Side-chain edits in a nanobody designed against a DUF6922 protein

The target was the DUF6922 domain-containing protein from Myroides marinus.

Target sequence: MNITSLNLAEMPRVFFWDVDIESLDLKRDYFFIISRILSFTTVEFLCNNIDIIRTQFDMQIIQQVLENTSEIISEDIYKLMSETYDIPNYSHCVNIPV

Starting nanobody, numbered sequentially along the chain: QVQLVESGGGLVQPGGRLRLSCAASGFTSSILLMQWYRQSPGTERELVAAINVNGGKTDYGDSVKGRFTISRDNAKTTVYLEMNSLKPEDTATYYCSALDLYDEYWGRGTQVTVSS

Co-folded model of the target and the binder:
């Protein structure tokens, strides 16, 4: 699944299964939104949409969430996100076998 | 074919117990969330319980907290709903639901009737 911009209504329903998506605001609720994306995402989805996510949220904000979220994030996702600042093209995404 | 098959429903007296099962098969993508919903005639479907398959985090509808427990097997293909201290207002058709990244899938439901 590819998204063309970060529109919460276009994201997988599973990320926000328990909330009214129209009640969320990207600036106000970024911590919750990022936590849910990272908790439910797959490597394939993240790689396909990483440029859009980076445009919307600084890696500093992503790191804050990775360090402080109460959601469980898989090791693969944690590694991918925490290593991306020093790798300009997300080389893991280009070479991930699917 | 993708299938969700519920079992374990039936007739029980108030204060009794039931255990529902939902077996998932035929999925080609990862199931990320499994849920139980219930519906009585003339009402909207309401959330009973949910489990995040990856982390095991659970959530419950307010009316069942402390009485119902959702769990899953190690293979992540079967989800259970342990129902204790059953009340007449728990009478409903109980549906299993599973979400992957793309779609939401539903079982056919199993009837639970709590009656003295």
């Amino acid at each position: 699944m590819n998204i063309t911009s970060l529109n919460l209504a276009e994201m997988p329903r599973v990320f926000f299964w328990d909330v009214d998506i129209e009640s969320l605001d990207l600036k106000r609720d970024y911590f919750f939104i990022i936590s849910r994306i990272l908790s439910f995402t797959t490597v394939e989805f993240l790689c396909n949409n990483i440029d859009i996510i980076r445009t919307q949220f600084d890696m500093q904000i992503i790191q804050q969430v990775l360090e402080n979220t109460s959601e469980i994030i898989s090791e693969d996702i944690y590694k991918l996100m925490s290593e991306t600042y020093d790798i300009p093209n997300y080389s893991h995404c280009v070479n991930i076998p699917v | 074919q993708v299938q969700l098959v519920e079992s374990g429903g039936g007739l029980v007296q108030p204060g009794g117990r039931l255990r529902l099962s939902c077996a998932a098969s035929g999925f080609t993508s990862s199931i990320l969330l499994m849920q139980w919903y219930r519906q009585s005639p003339g009402t909207e479907r309401e959330l009973v319980a949910a489990i995040n398959v990856n982390g095991g985090k659970t959530d419950y509808g307010d009316s069942v907290k402390g009485r119902f427990t959702i769990s899953r097997d190690n293979a992540k293909t079967t989800v259970y709903l342990e129902m204790n201290s059953l009340k007449p207002e728990d009478t409903a058709t109980y549906y299993c639901s599973a979400l992957d990244l793309y779609d939401e899938y539903w079982g056919r439901g199993t009837q639970v009737t709590v009656s003295s």

All structures and outcomes were computed, not measured, with each effect taken from a comparison of predicted interfaces.

Variant 1. The CDR3 edit L99M was predicted to be helpful. Leu99 had rested against target Val14, while Met99 reached both Val14 and Arg13, probably because its side chain is longer and more flexible. Nearby, binder Leu101 picked up target Phe45, and binder Tyr102 met target Pro12. This variant became the template, the best design so far and the basis for further edits.

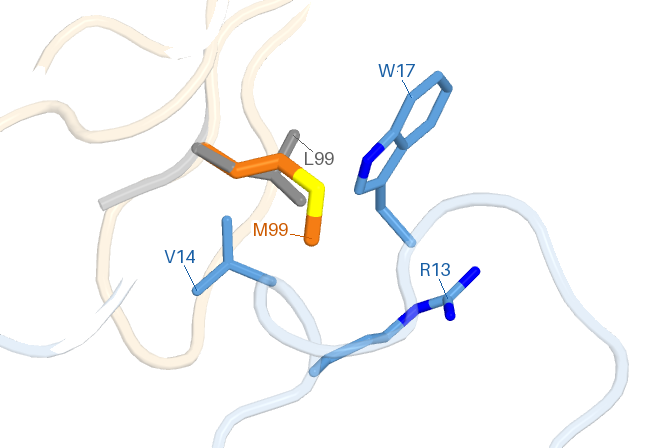
L99M beside target Arg13, Val14 and Trp17, with the old side chain in gray, the new one in orange and target residues in blue. The close-ups each come from a single predicted structure, whose polar contacts are dashed; the text goes by what most predictions agree on, which may be fewer bonds.

Variant 2. K57R in CDR2 was predicted to be harmless but no improvement. Arg57 kept the salt bridge that lysine had made with target Glu71 and also lay against that residue, while binder Asp59 was no longer near the like-charged target Asp18. Either positive side chain seemed to serve, and the template kept lysine.

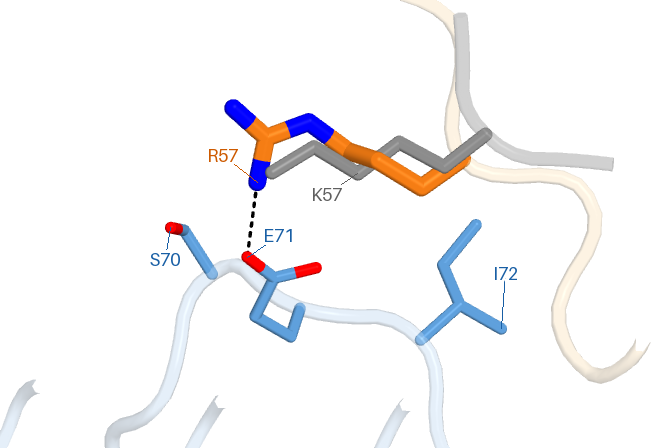
K57R with target Ser70, Glu71 and Ile72.

Variant 3. L101H in CDR3 was expected to give a much weaker binder. His101 touched the same target residues as leucine, Pro12, Phe15 and Phe45, and binder Tyr102 lost Pro12. So small a change in contacts did not explain the size of the effect, although a polar ring may be poorly suited to this hydrophobic patch. The edit was dropped.

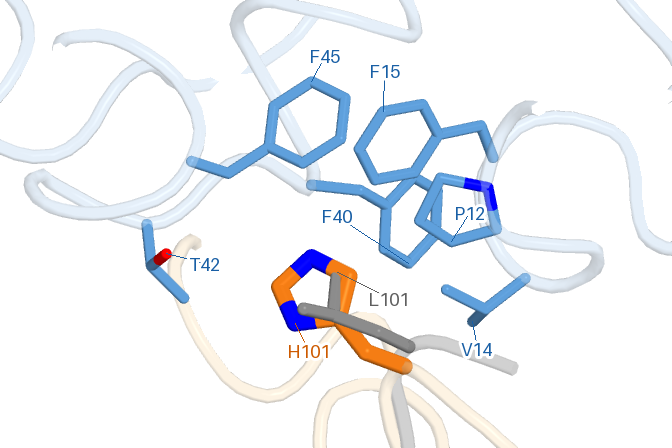
L101H among target Pro12, Phe15 and Phe45.

Variant 4. The CDR1 edit L33Y was predicted to be very harmful. Leu33 had nestled against target Val14, Trp17 and Phe40, but with tyrosine the nanobody could not be placed reliably on the target. The large ring and its hydroxyl probably did not fit the space that leucine filled. Leu33 stayed.

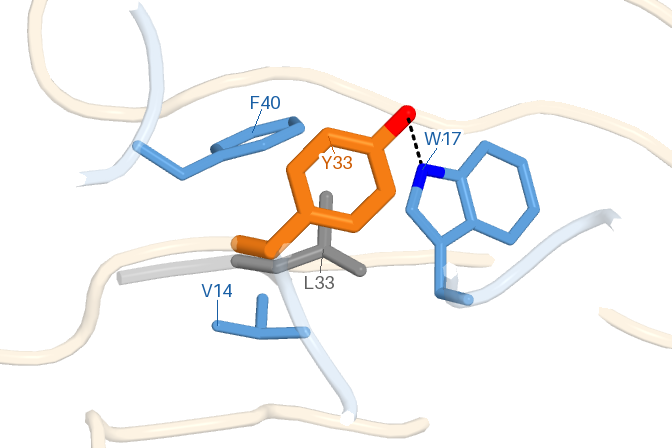
L33Y with target Val14, Trp17 and Phe40.

Variant 5. With Y102F in CDR3, predicted binding was essentially unchanged. Phenylalanine lay against target Pro12 just as tyrosine had, suggesting that the hydroxyl contributed little. The template was not altered.

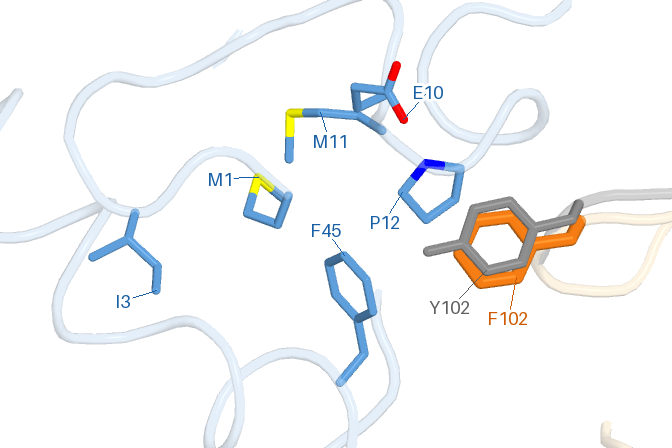
Y102F near target Met1, Pro12 and Phe45.

Variant 6. Y102D was also predicted to be harmless, and brought no gain. Asp102 gave up target Pro12 and only grazed Met1, and binder Gln35 lost touch with target Trp17. Since a small acid could replace the aromatic ring, position 102 appeared to carry little of the interface. The edit was not kept.

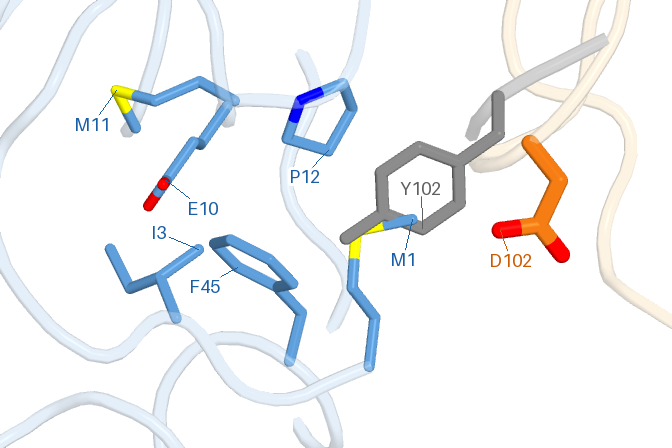
Y102D near target Met1, Glu10 and Pro12.

Variant 7. D59F in CDR2 was expected to make a stronger binder. Asp59 had sat close to target Asp18, a pairing of negative charges, whereas Phe59 settled against target Trp17 and Phe40. Relief of that repulsion and the new aromatic packing may both have helped, even though binder Gln35 lost its contact with Trp17. This variant became the template.

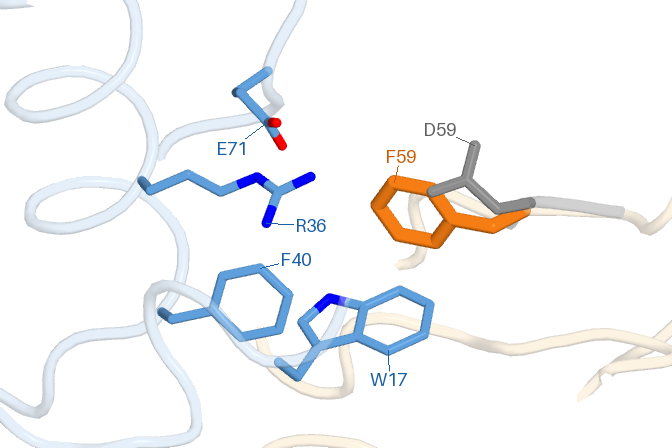
D59F with target Trp17, Arg36, Phe40 and Glu71.

Variant 8. S30E, A50F, F59D and M99V, spread across the three CDRs, were together predicted to be very harmful. No dependable binding arrangement emerged. In the template, Ser30 had only brushed target Thr42, Ala50 and Phe59 had both met Trp17, and Met99 had covered Arg13 and Val14. The set undid the helpful edit at 59, shortened the side chain at 99 and put a bulky ring beside Trp17, but the effects could not be separated. None was carried forward.

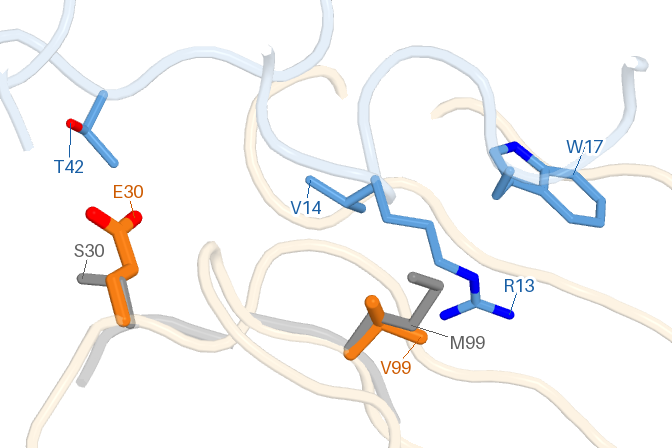
M99V and S30E with target Arg13, Val14, Trp17 and Thr42.

Variant 9. Combining L32K, N52Q, G55L and Y102E was predicted to be helpful. In CDR1, Lys32 exchanged leucine's contacts with target Val14 and Thr42 for packing against Phe40 and a hydrogen bond to the Thr41 backbone. In CDR2, Gln52 kept asparagine's contact with target Phe40 and its hydrogen bond to the Ser39 backbone, and added one to the Ser39 side chain. Leu55 covered target Ile72 and Ser74, where glycine had scarcely reached Ile72. Glu102 left target Pro12 and found no lasting partner.

Elsewhere, binder Met99 gained target Trp17 and binder Leu101 gained Thr42, while binder Phe59 lost Phe40 and binder Lys57 no longer packed against Glu71. The added hydrogen bonds and wider coverage plausibly explained the gain, but no single edit could be credited. All four entered the template.

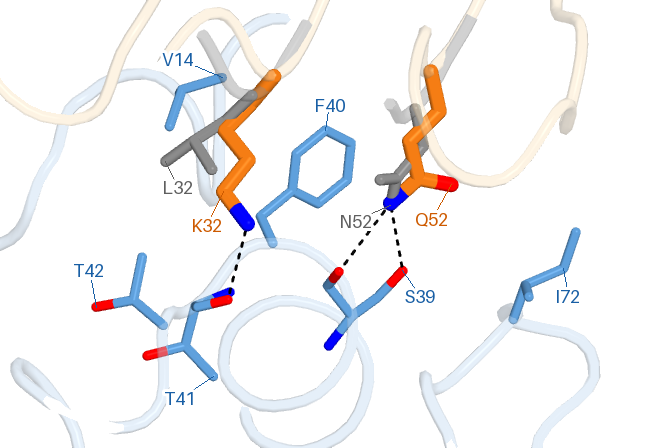
L32K and N52Q with target Val14, Ser39, Phe40, Thr41 and Thr42.

Variant 10. Q52H was expected to yield a weaker binder. His52 still touched target Phe40 and bonded to the Ser39 backbone, but the hydrogen bond to the Ser39 side chain was gone. A rigid ring may have been less able than glutamine's flexible amide to satisfy both. The template kept Gln52.

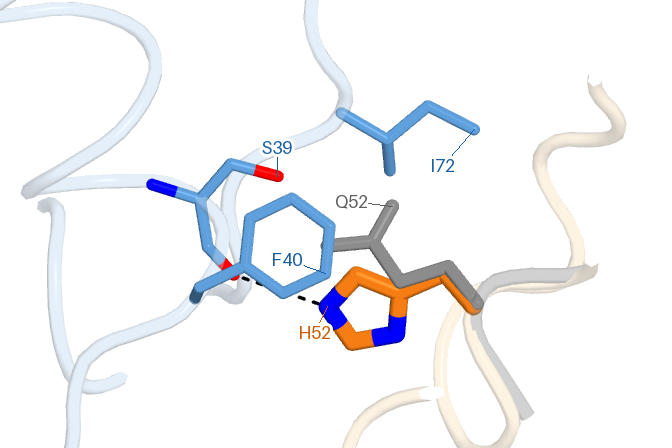
Q52H with target Ser39, Phe40 and Ile72.

Variant 11. E104D in CDR3 made no appreciable difference to predicted binding. The shorter acid preserved the salt bridge with target Arg13, and binder Lys32 gained a contact with target Val14. The pairing of charges seemed to tolerate either length, and Glu104 remained.

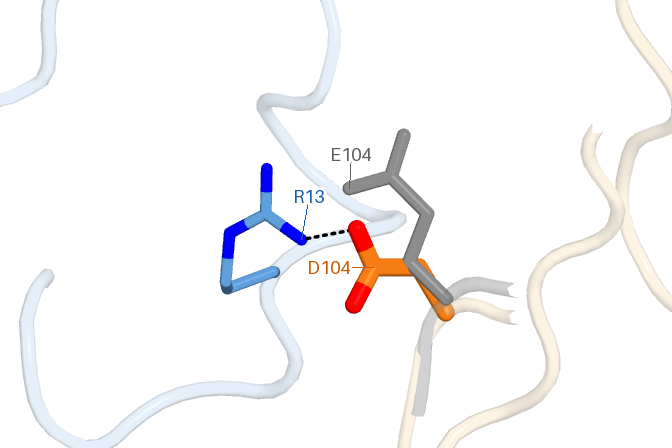
E104D opposite target Arg13.

Variant 12. A much weaker binder was expected from L33T. Thr33 touched only target Phe40, losing leucine's contacts with Val14 and Trp17. Taken with the tyrosine result, this suggested that the site needed a nonpolar side chain of about leucine's size and shape. The edit was discarded.

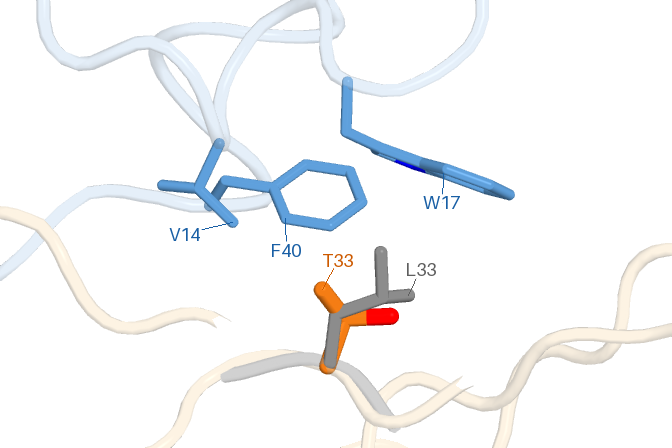
L33T with target Val14, Trp17 and Phe40.

Variant 13. K32L, Q52R, L55N and F59D were jointly predicted to be very harmful. Leu32 returned to target Val14, giving up Phe40 and the Thr41 hydrogen bond. Arg52 formed a salt bridge with target Glu71, but lost the hydrogen bonds to Ser39 and came close to the positive Arg36. Asn55 held target Ile72 but not Ser74, and Asp59 still touched Trp17. Binder Lys57 lost Ile72 and its own salt bridge with Glu71, and binder Leu33 lost Phe40. With so much rearranged, no one edit could be blamed, and the template stood.

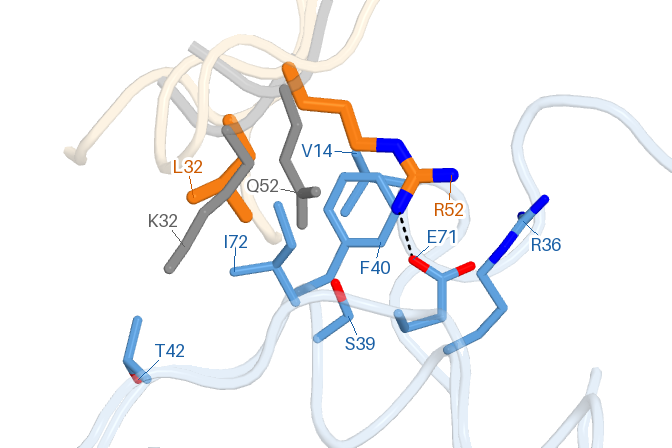
Q52R and K32L with target Val14, Arg36, Ser39, Phe40 and Glu71.

Variant 14. L101E was predicted to be harmful. Glu101 kept target Pro12 and made backbone-to-backbone hydrogen bonds with Arg13 and Val14, but left Phe15, Thr42 and Phe45. Binder Lys32 shifted from target Phe40 and Thr41 to Val14, which binder Leu33 no longer touched. A charged side chain probably suited the aromatic patch poorly, and the backbone bonds did not make up the loss. Leucine was retained.

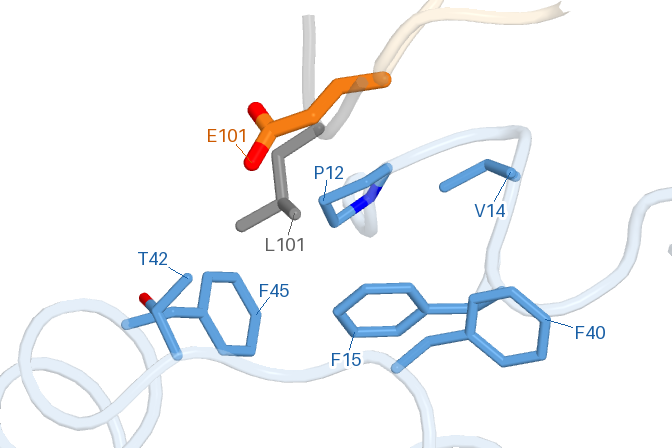
L101E among target Pro12, Val14, Phe15, Thr42 and Phe45.

Variant 15. The set K32L, Q52R, F59D and E104D was expected to give a weaker binder. Here Arg52 preserved the hydrogen bonds to target Ser39, and Asp104 the salt bridge with Arg13. However, Leu32 again traded target Phe40 and Thr41 for Val14, and Asp59 hardly reached Trp17. Binder Leu33 lost target Phe40, binder Lys57 its Glu71 salt bridge, and binder Leu101 its Thr42 contact. E104D had been harmless alone, so the other edits were the likelier causes. The set was not adopted.

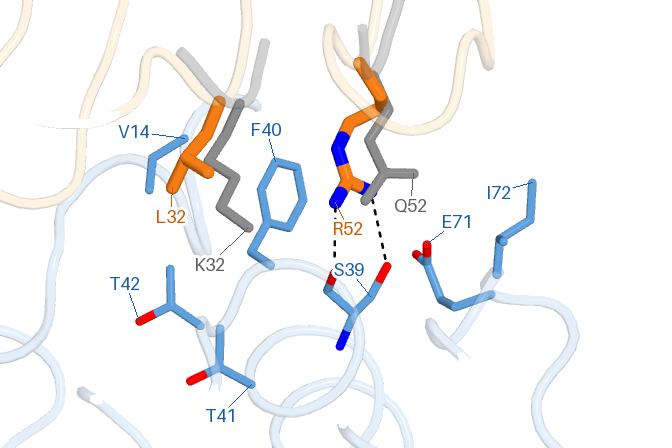
Q52R and K32L with target Val14, Ser39, Phe40, Thr41 and Glu71.

Variant 16. Together, L33M, L55M, F59Y and L101V were predicted to be very harmful, although the substitutions were all conservative. Met55 and Tyr59 kept their predecessors' contacts, but Met33 lost target Val14, and the shorter Val101 held only Pro12, missing Phe15, Thr42 and Phe45. The lost packing pointed to positions 33 and 101, though neither edit was tested alone. The template was unchanged.

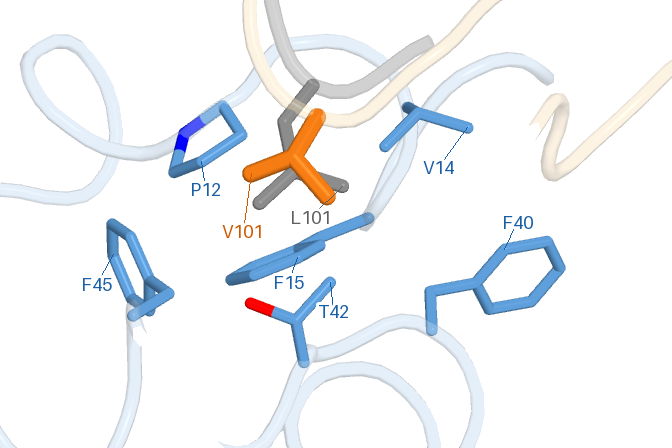
L101V among target Pro12, Phe15, Thr42 and Phe45.

Variant 17. L101Q was expected to produce a weaker binder. Like glutamate, Gln101 kept target Pro12 and formed backbone hydrogen bonds with Arg13 and Val14 while abandoning Phe15, Thr42 and Phe45. Binder Lys32 gained target Val14 but lost its bond to Thr41. Because glutamine is neutral, the cost at 101 seemed to come from losing leucine's hydrophobic fit, not from charge alone. Leu101 stayed.

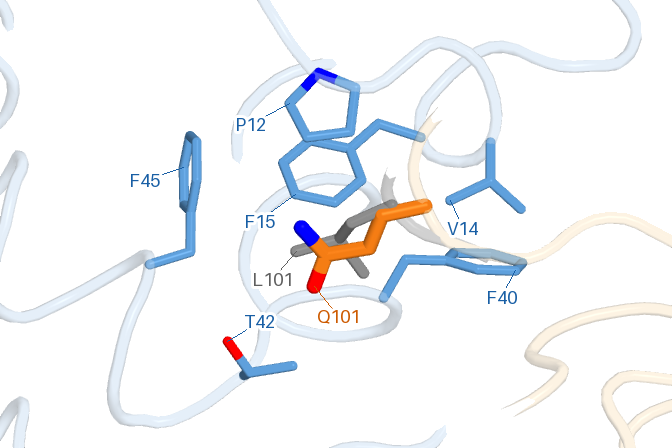
L101Q among target Pro12, Val14, Phe15, Thr42 and Phe45.

Variant 18. L55Q was predicted to be harmless, with no advantage. Gln55 lost target Ser74 but still lay against Ile72, and it hydrogen-bonded to the backbones of Ser39 and Ile72. Polar bonds apparently offset the reduced packing, and the template kept leucine.

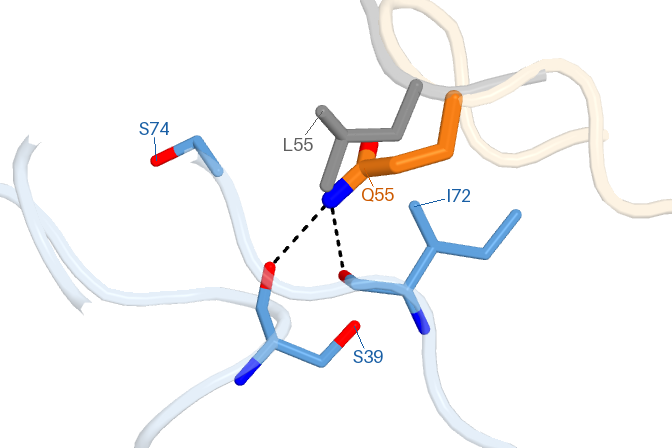
L55Q with target Ser39, Ile72 and Ser74.

Variant 19. F59Y left predicted binding about the same. Tyr59 kept the ring against target Trp17 and added a hydrogen bond to Glu71, which may have only repaid the cost of stripping water from the hydroxyl. Phe59 was retained.

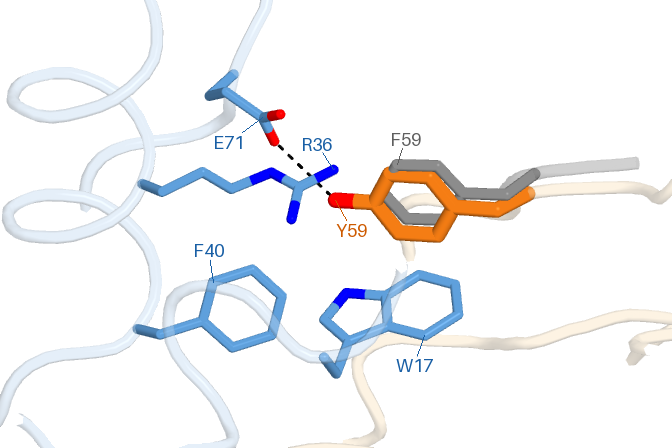
F59Y with target Trp17, Arg36, Phe40 and Glu71.

The best design overall was variant 9, which differed from the start by L32K, N52Q, G55L, D59F, L99M and Y102E. It was expected to be a much stronger binder than the starting nanobody, and its interface was predicted with confidence.

Final sequence: QVQLVESGGGLVQPGGRLRLSCAASGFTSSIKLMQWYRQSPGTERELVAAIQVNLGKTFYGDSVKGRFTISRDNAKTTVYLEMNSLKPEDTATYYCSAMDLEDEYWGRGTQVTVSS

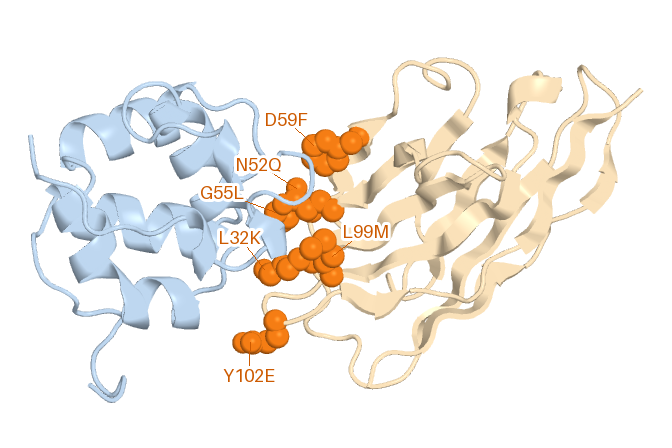
The whole final complex, with the target in pale blue, the binder in pale orange and side chains that differ from the start as orange spheres.

Overall, the predictions favored close hydrophobic packing, with leucine at binder position 33 against target Val14, Trp17 and Phe40, and leucine at 101 against Pro12, Phe15, Thr42 and Phe45. Target Trp17 was further covered by binder Leu47, Ala50, an aromatic ring at 59 and methionine at 99, which also reached Arg13 and Val14. Around this core, the favored design paired a positive side chain at 57 with target Glu71 and an acid at 104 with target Arg13. Binder Gln52 hydrogen-bonded to target Ser39, and binder Lys32, never tested alone, to the Thr41 backbone. Position 55 accepted leucine or glutamine against target Ile72, and 102 was permissive. The predictions argued against bulkier or smaller polar side chains at 33, polar or charged ones at 101, histidine at 52, and aspartate at 59 near target Asp18.